The target is tritrans,polycis-undecaprenyl-diphosphate synthase (geranylgeranyl-diphosphate specific) from Candidatus Lokiarchaeota.

Target sequence: MLPIEKINSIDQLKEEYGDKLPVHLGIILDGNRRWIKRQGIRDTFKGHLVGYNTLKKMIYSSYDCGIKYLSVYALSTDNVAKRSEKEINYLFQLLLKGIEEVFEEPLTFEKEVKIQVFGRIEDLSQEFQEKIKKIQDSTKKHNKYYLNMCIIYDGQEEIVDAVKKIIRKGIPPEKISKEIIKQNLYTHNIPEADYIIRTGMEDGARISGFLLWDSSYAEFRFRNELWPDYNEKMLIEDLKEYIRRNRRKGK

Starting minibinder: MLTKEERKKRREKRSKKNEKKFKKFWKKQEKKAKKKGFSDDSIEFIRDHLFNFLVLLDVAQDLQ

This is the structural model for those sequences.
Amino acid sequence: MLPIEKINSIDQLKEEYGDKLPVHLGIILDGNRRWIKRQGIRDTFKGHLVGYNTLKKMIYSSYDCGIKYLSVYALSTDNVAKRSEKEINYLFQLLLKGIEEVFEEPLTFEKEVKIQVFGRIEDLSQEFQEKIKKIQDSTKKHNKYYLNMCIIYDGQEEIVDAVKKIIRKGIPPEKISKEIIKQNLYTHNIPEADYIIRTGMEDGARISGFLLWDSSYAEFRFRNELWPDYNEKMLIEDLKEYIRRNRRKGK
Amino acid sequence: MLTKEERKKRREKRSKKNEKKFKKFWKKQEKKAKKKGFSDDSIEFIRDHLFNFLVLLDVAQDLQ
Repeated sequence: MLPIEKINSIDQLKEEYGDKLPVHLGIILDGNRRWIKRQGIRDTFKGHLVGYNTLKKMIYSSYDCGIKYLSVYALSTDNVAKRSEKEINYLFQLLLKGIEEVFEEPLTFEKEVKIQVFGRIEDLSQEFQEKIKKIQDSTKKHNKYYLNMCIIYDGQEEIVDAVKKIIRKGIPPEKISKEIIKQNLYTHNIPEADYIIRTGMEDGARISGFLLWDSSYAEFRFRNELWPDYNEKMLIEDLKEYIRRNRRKGK
Repeated sequence: MLTKEERKKRREKRSKKNEKKFKKFWKKQEKKAKKKGFSDDSIEFIRDHLFNFLVLLDVAQDLQ
């Protein structure tokens, strides 16, 4: 087994330390718009494309090293609260159109990835809810990789929704436990998060309501780097740090 | 059954095709958004989150 200091590729990381990696990795990507402004890029689409390709590469690298569960903070309720209803409705209208025009229809996902959407989807148009249900249903039997998209998501609201489910089920107070709460979260069918990486955190350390219940015992990595500057070398460094932290805790 | 290298090459080819379609799609929609009175800030917000959603679906199709 190579010393952790000598690991410098995803293949080495998987081969030498695969069973020490996080099972569930959370990603809070931040800094795309700041990066574009700082670069002075006139073509802002081209600028966002850098962050787009970064996300694709990081997801591939994470699965390639054996991480089974990925959760991505795609749109928080705080983001929504800061925006007009017109902006939010237009975003989701464009998402529906983009799915049809950019990807081949019908959307098909082979037997490798389970797609889940966590958030208050019921607040969105029925057309969008039906599209999400169709995507989730088409992959619901997949179990090799999990891709969890947090959309219109807030961890406090997730807990509120779980409490409402518990009450509607008639579960008496004396039977309520951490296990019962977990069973009623959006995340009931995935393990708690082991590691959360956030970029673009230049002045503090915040998770902004991401996976509130599931992150209670997670390790956190906050990076100043803006999302488009993130890369596979940094991912390897962050995963090595996760392993080092667990070693210091006798894991 | 595809090899690891063949899967990677297939992913890259599909990704570039989708990127070209997305650029064409966004160019059209950005123009419409300006006509509807959306500010540059609103358009950047919409593009940022639209990219997040679409990339996740793009990757999910490629993890075959």

Every structure and every effect on binding described here comes from computation, not from experiment.

Would you expect F25D and A33Y, both in the binder's first helix, to destabilise the complex?

Prediction: Yes, it is likely to be greatly destabilised. In the starting design, binder Phe25 lies against the target's Lys97, Gly98, Glu101 and Val102, and Ala33 meets target Tyr90. The variant cannot be placed reliably, so its contacts are unknown. Putting an acid near Glu101 or crowding Tyr90 could each be costly.

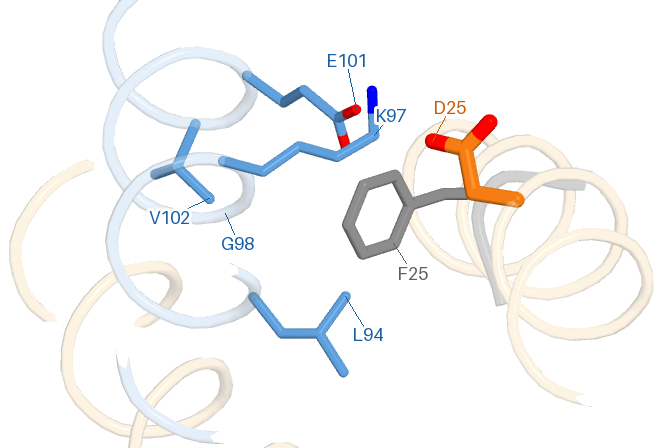
F25D beside target Leu94, Lys97, Gly98, Glu101 and Val102, with the old side chain gray, the new one orange and target residues blue. Each close-up shows one of several predicted models, with close polar atoms joined by dashes; the text goes by what most predictions agree on, which may be fewer bonds.

Could F25Y and W26S, neighbours in the first helix, give the binder a tighter hold?

Prediction: No, a looser hold is expected. Tyr25 keeps the phenylalanine's contacts and adds hydrogen bonds to the target backbone at Leu94 and Gly98. Ser26 still reaches target Phe45, but offers far less nonpolar surface than tryptophan. That loss may outweigh the new bonds, though the substitutions are not tested separately.

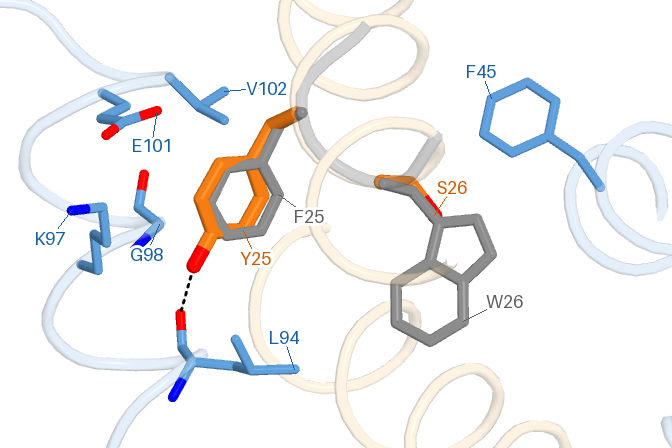
F25Y and W26S with target Phe45, Leu94, Gly98 and Val102.

How do R47E and V59A, in the second helix, look for binding?

Prediction: Promising, with improved binding. Glu47 keeps the arginine's hydrogen bond to target Thr44 and trades the one to His48 for one to the backbone of Phe45. An acid may suit this spot because it can accept a bond from a backbone amide. The smaller Ala59 stays against target Lys56 and Ile59 but leaves Tyr60. Either substitution could be responsible, and both enter the baseline.

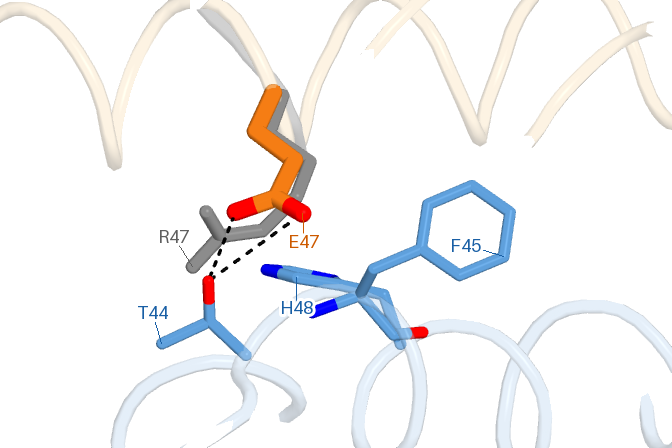
R47E next to target Thr44, Phe45 and His48.

Would L57A and Q61F, a turn apart in the second helix, be considered affinity-maturing?

Prediction: No, modelled affinity erodes sharply. Binder Leu57 nestles among the target's Ile99, Phe103 and Ile135, whereas alanine only grazes Phe103. Phe61 meets target Leu107 but gives up the glutamine's contacts with Phe103 and Phe109. The new ring probably cannot make up for an emptied hydrophobic pocket.

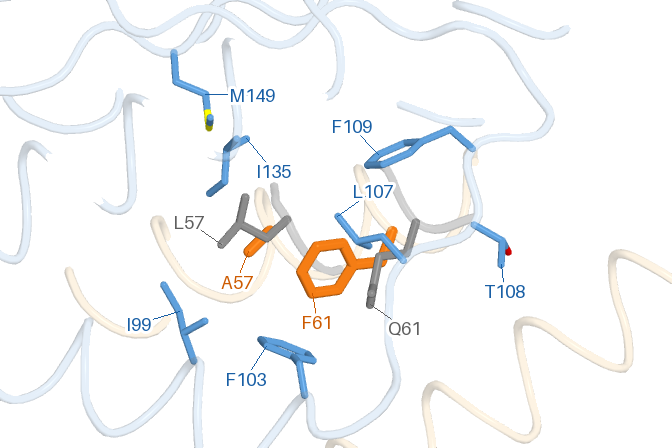
L57A and Q61F among target Ile99, Phe103, Leu107, Phe109 and Ile135.

Would you expect L56M and L63F, in the second helix, to destabilise the complex?

Prediction: No, stability likely stays about the same. Flexible Met56 keeps the leucine's contacts with target Val72, Leu147 and Met149, though not Leu55. Phe63 retains target Tyr63 and Val113 and adds Tyr60 and Tyr145. The extra aromatic contact brings no evident net benefit, and the baseline stands.

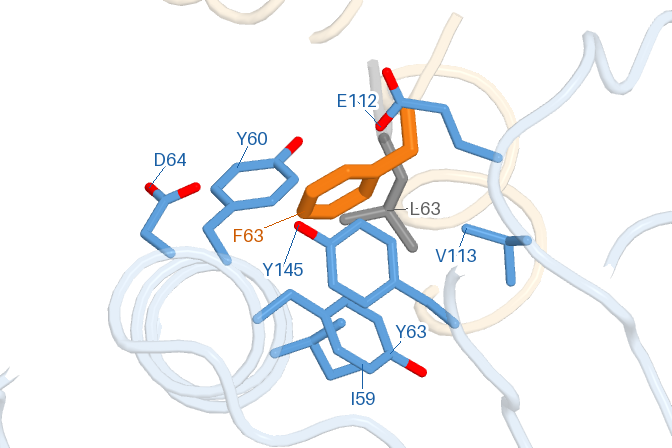
L63F near target Tyr60, Tyr63, Val113 and Tyr145.

Could F25K in the first helix and L56I in the second tighten the binder's hold?

Prediction: No, the computed hold is much looser. Lys25 forms a salt bridge with target Glu101 but abandons the rest of the phenylalanine's patch. Ile56 keeps target Met149 and finds Ile115, while losing Leu55, Val72 and Leu147. The whole binder also shifts, suggesting that a salt bridge is a poor exchange for well-fitted nonpolar surface.

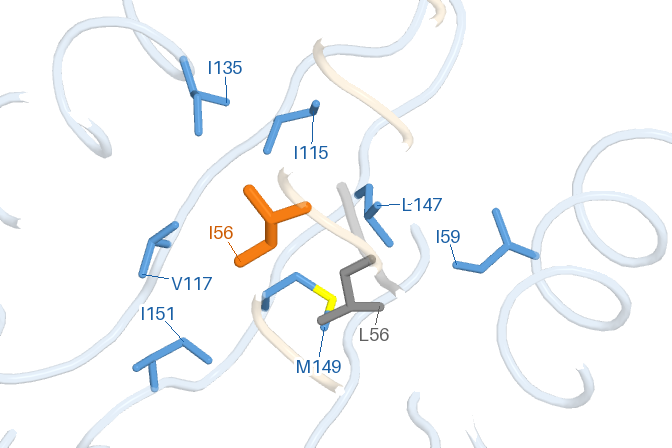
L56I with target Ile59, Ile115, Leu147 and Met149.

How do L56F and A59E, both in the second helix, look for binding?

Prediction: Poor, with binding expected to deteriorate greatly. Phe56 still reaches the target's Val72, Leu147 and Met149, adding Asn148 and losing Leu55. Glu59 hydrogen-bonds to target Tyr60, but brings a charge up against Ile59 and Leu147, where alanine was small and nonpolar. Crowding by the ring, burial of the acid, or both may be to blame.

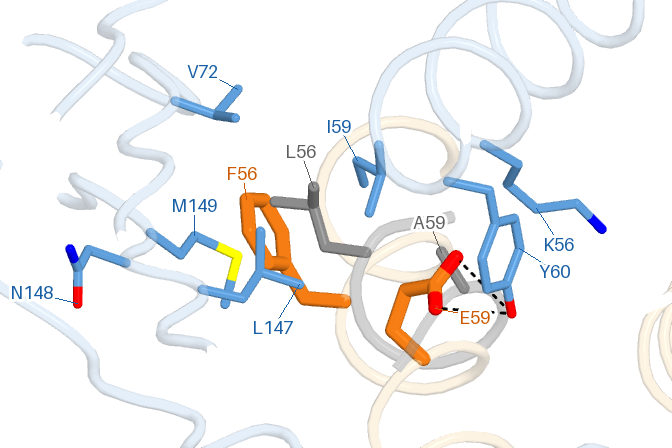
L56F and A59E amid target Ile59, Tyr60, Val72, Leu147 and Met149.

Would R14D in the first helix and F38Q in the connecting loop count as affinity-maturing?

Prediction: No, they erode predicted affinity. Neither arginine nor aspartate at binder position 14 engages the target consistently. Phe38, however, covers target Lys86, Glu87 and Tyr90, while glutamine merely brushes Tyr90. Binder Ala33 and Lys36 lose touch with Tyr90 too, so the ring may help seat this whole corner.

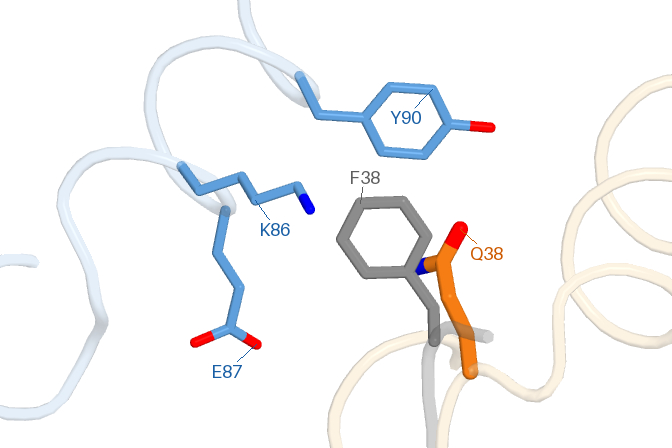
F38Q beside target Lys86, Glu87 and Tyr90.

Would you expect D58E in the second helix and Q64H at the binder's tip to destabilise the complex?

Prediction: No, stability is likely little changed. Like the aspartate, Glu58 hydrogen-bonds to target Tyr52 and forms a salt bridge with Lys56. His64 gains a hydrogen bond to target Glu110, which glutamine hardly reaches, but a bond at a chain end may be too mobile to matter. Neither substitution is kept.

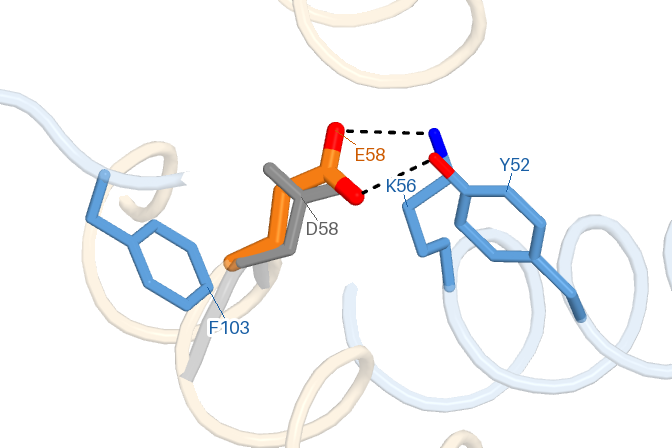
D58E with target Tyr52, Lys56 and Phe103.

Could E47L and N52S, in the second helix, give a tighter hold?

Prediction: No, the modelled hold stays similar. Leu47 gives up the glutamate's hydrogen bonds but lies against target Thr44, Phe45 and His48, so nonpolar contact may compensate. Ser52, like the asparagine, only skims target Leu29 and Ala74. The baseline is unchanged.

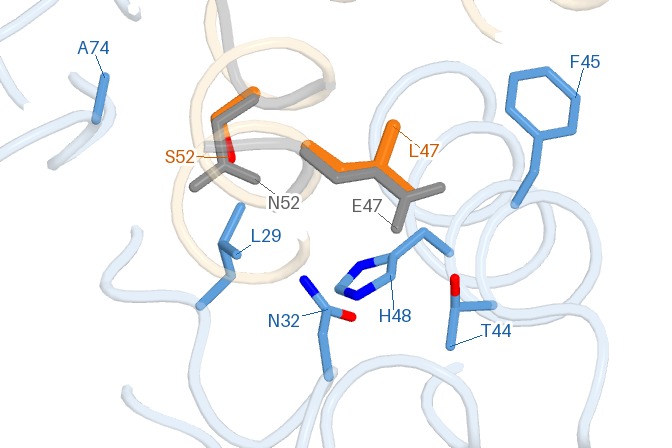
E47L and N52S near target Leu29, Thr44, Phe45, His48 and Ala74.

How do E19D in the first helix and L63Q in the second look for binding?

Prediction: Unremarkable, with binding essentially unchanged. Asp19 keeps the glutamate's contact with target Leu49, adding a hydrogen bond to Tyr52 and a salt bridge to Lys56. Gln63 stays on target Val113 and swaps Tyr63 for Glu110. Gains and losses may cancel, or both sites may simply be tolerant. Neither substitution carries forward.

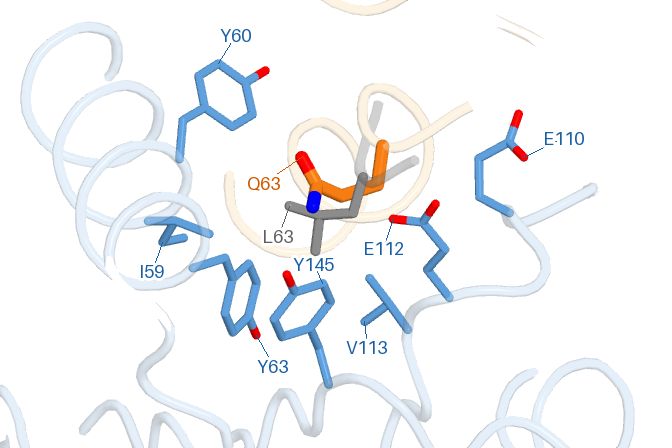
L63Q beside target Tyr63, Glu110 and Val113.

Would Q29E in the first helix and I46Y in the second be considered affinity-maturing?

Prediction: Yes, computed affinity matures. Glu29 keeps the glutamine's contact with target Leu94 and adds a salt bridge to Lys97, despite sitting near the like-charged Glu101. Where Ile46 meets only target Leu91, tyrosine spreads across Glu87, Tyr90, Leu91 and Leu94. Charge pairing and broader coverage of this target helix both plausibly help, and the pair joins the baseline.

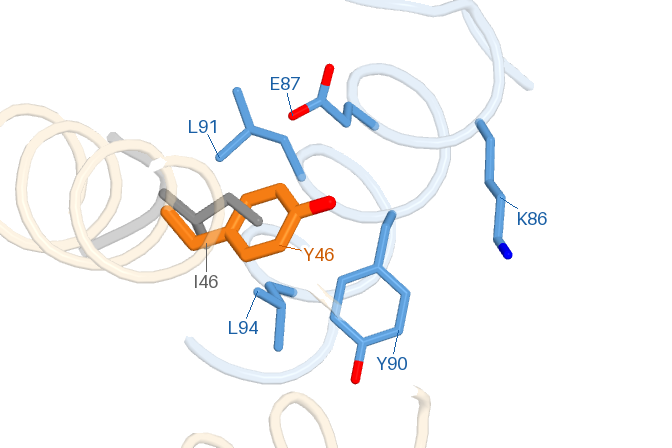
I46Y against target Glu87, Tyr90, Leu91 and Leu94.

Would you expect R14I in the first helix and E47D in the second to destabilise the complex?

Prediction: Yes, it is likely to be strongly destabilised. Ile14 has no lasting target contact, though the arginine only grazes Glu110. Asp47 keeps the glutamate's charge but loses the hydrogen bonds to target Thr44 and the Phe45 backbone, touching only His48. Since leucine is tolerated here, reach may matter more than charge, although R14I could contribute.

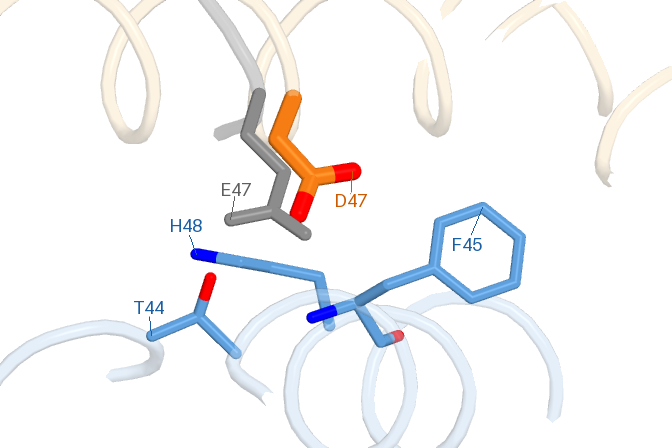
E47D near target Thr44, Phe45 and His48.

Could R14Y in the first helix and D58E in the second strengthen the binder's hold?

Prediction: No, a similar hold is expected. Tyr14 exchanges a glancing contact with target Glu110 for one with Phe103. Glu58 again preserves the aspartate's bonds to target Tyr52 and Lys56, suggesting that either acid fits. The baseline stays as it is.

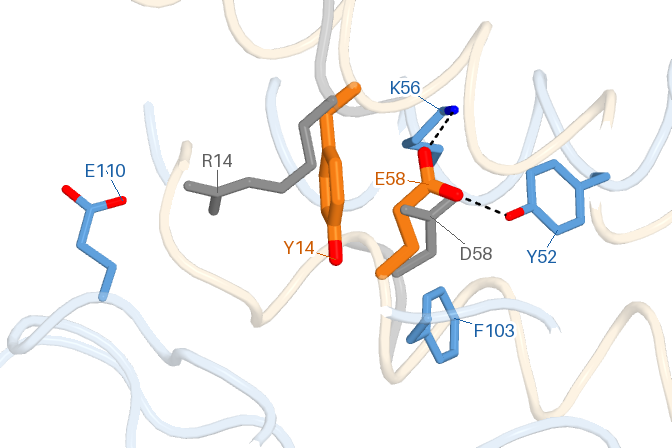
R14Y and D58E with target Tyr52, Lys56, Phe103 and Glu110.

How do K21R in the first helix and F53M in the second look for binding?

Prediction: Promising; binding is expected to improve. Lys21 touches only target Val102, while arginine extends to Phe103 and Glu104 and hydrogen-bonds to the Glu101 backbone. Met53 keeps the phenylalanine's contacts with target Leu95 and Ile151, exchanging Ile99, Phe128 and Met149 for Leu91 and Phe92. The guanidinium's reach and methionine's flexibility may both help, and both substitutions are kept.

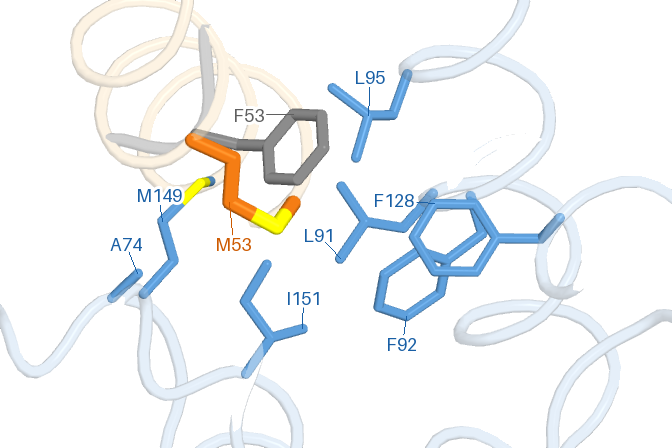
F53M among target Leu91, Phe92, Leu95, Phe128, Met149 and Ile151.

This variant is the best overall. It carries K21R, Q29E, I46Y, R47E, F53M and V59A, and is predicted to bind far better than the start, with a confidently modelled interface.

Final sequence: MLTKEERKKRREKRSKKNEKRFKKFWKKEEKKAKKKGFSDDSIEFYEDHLFNMLVLLDAAQDLQ

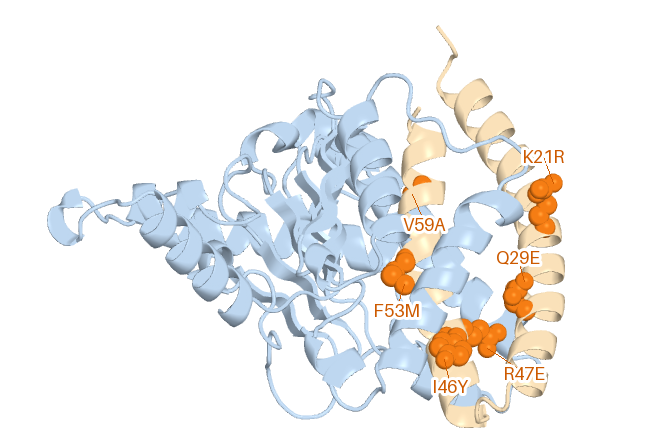
The final complex, with the target pale blue, the binder pale orange and side chains that differ from the start as orange spheres.

So what does this target want? Because the substitutions come in pairs, the lessons for each position are inferences. The predictions favor a well-fitted nonpolar face on the binder's second helix: Tyr46 across target Tyr90, Leu91 and Leu94, Met53 by Phe92 and Leu95, leucine or methionine at 56 by Val72 and Leu147, Leu57 by Ile99, and a small Ala59. They also favor keeping the binder's aromatics, with Phe25 over target Gly98 and Val102, Trp26 on Phe45, and Phe38 on Tyr90.

Around that core, the predictions favor binder Arg21 reaching the target's Glu101 backbone, Glu29 paired with Lys97, either acid at 58 facing Tyr52 and Lys56, and glutamate or leucine at 47, long enough to reach Thr44 and Phe45. Binder positions 19, 52, 63 and 64 appear more forgiving.

The predictions disfavor variants that put a charge at binder position 25 or 59, shrink 26, 38 or 57, shorten 47 to aspartate, or place isoleucine or phenylalanine at 56. An added hydrogen bond or salt bridge does not rescue predicted binding in variants that also disturb this nonpolar fit.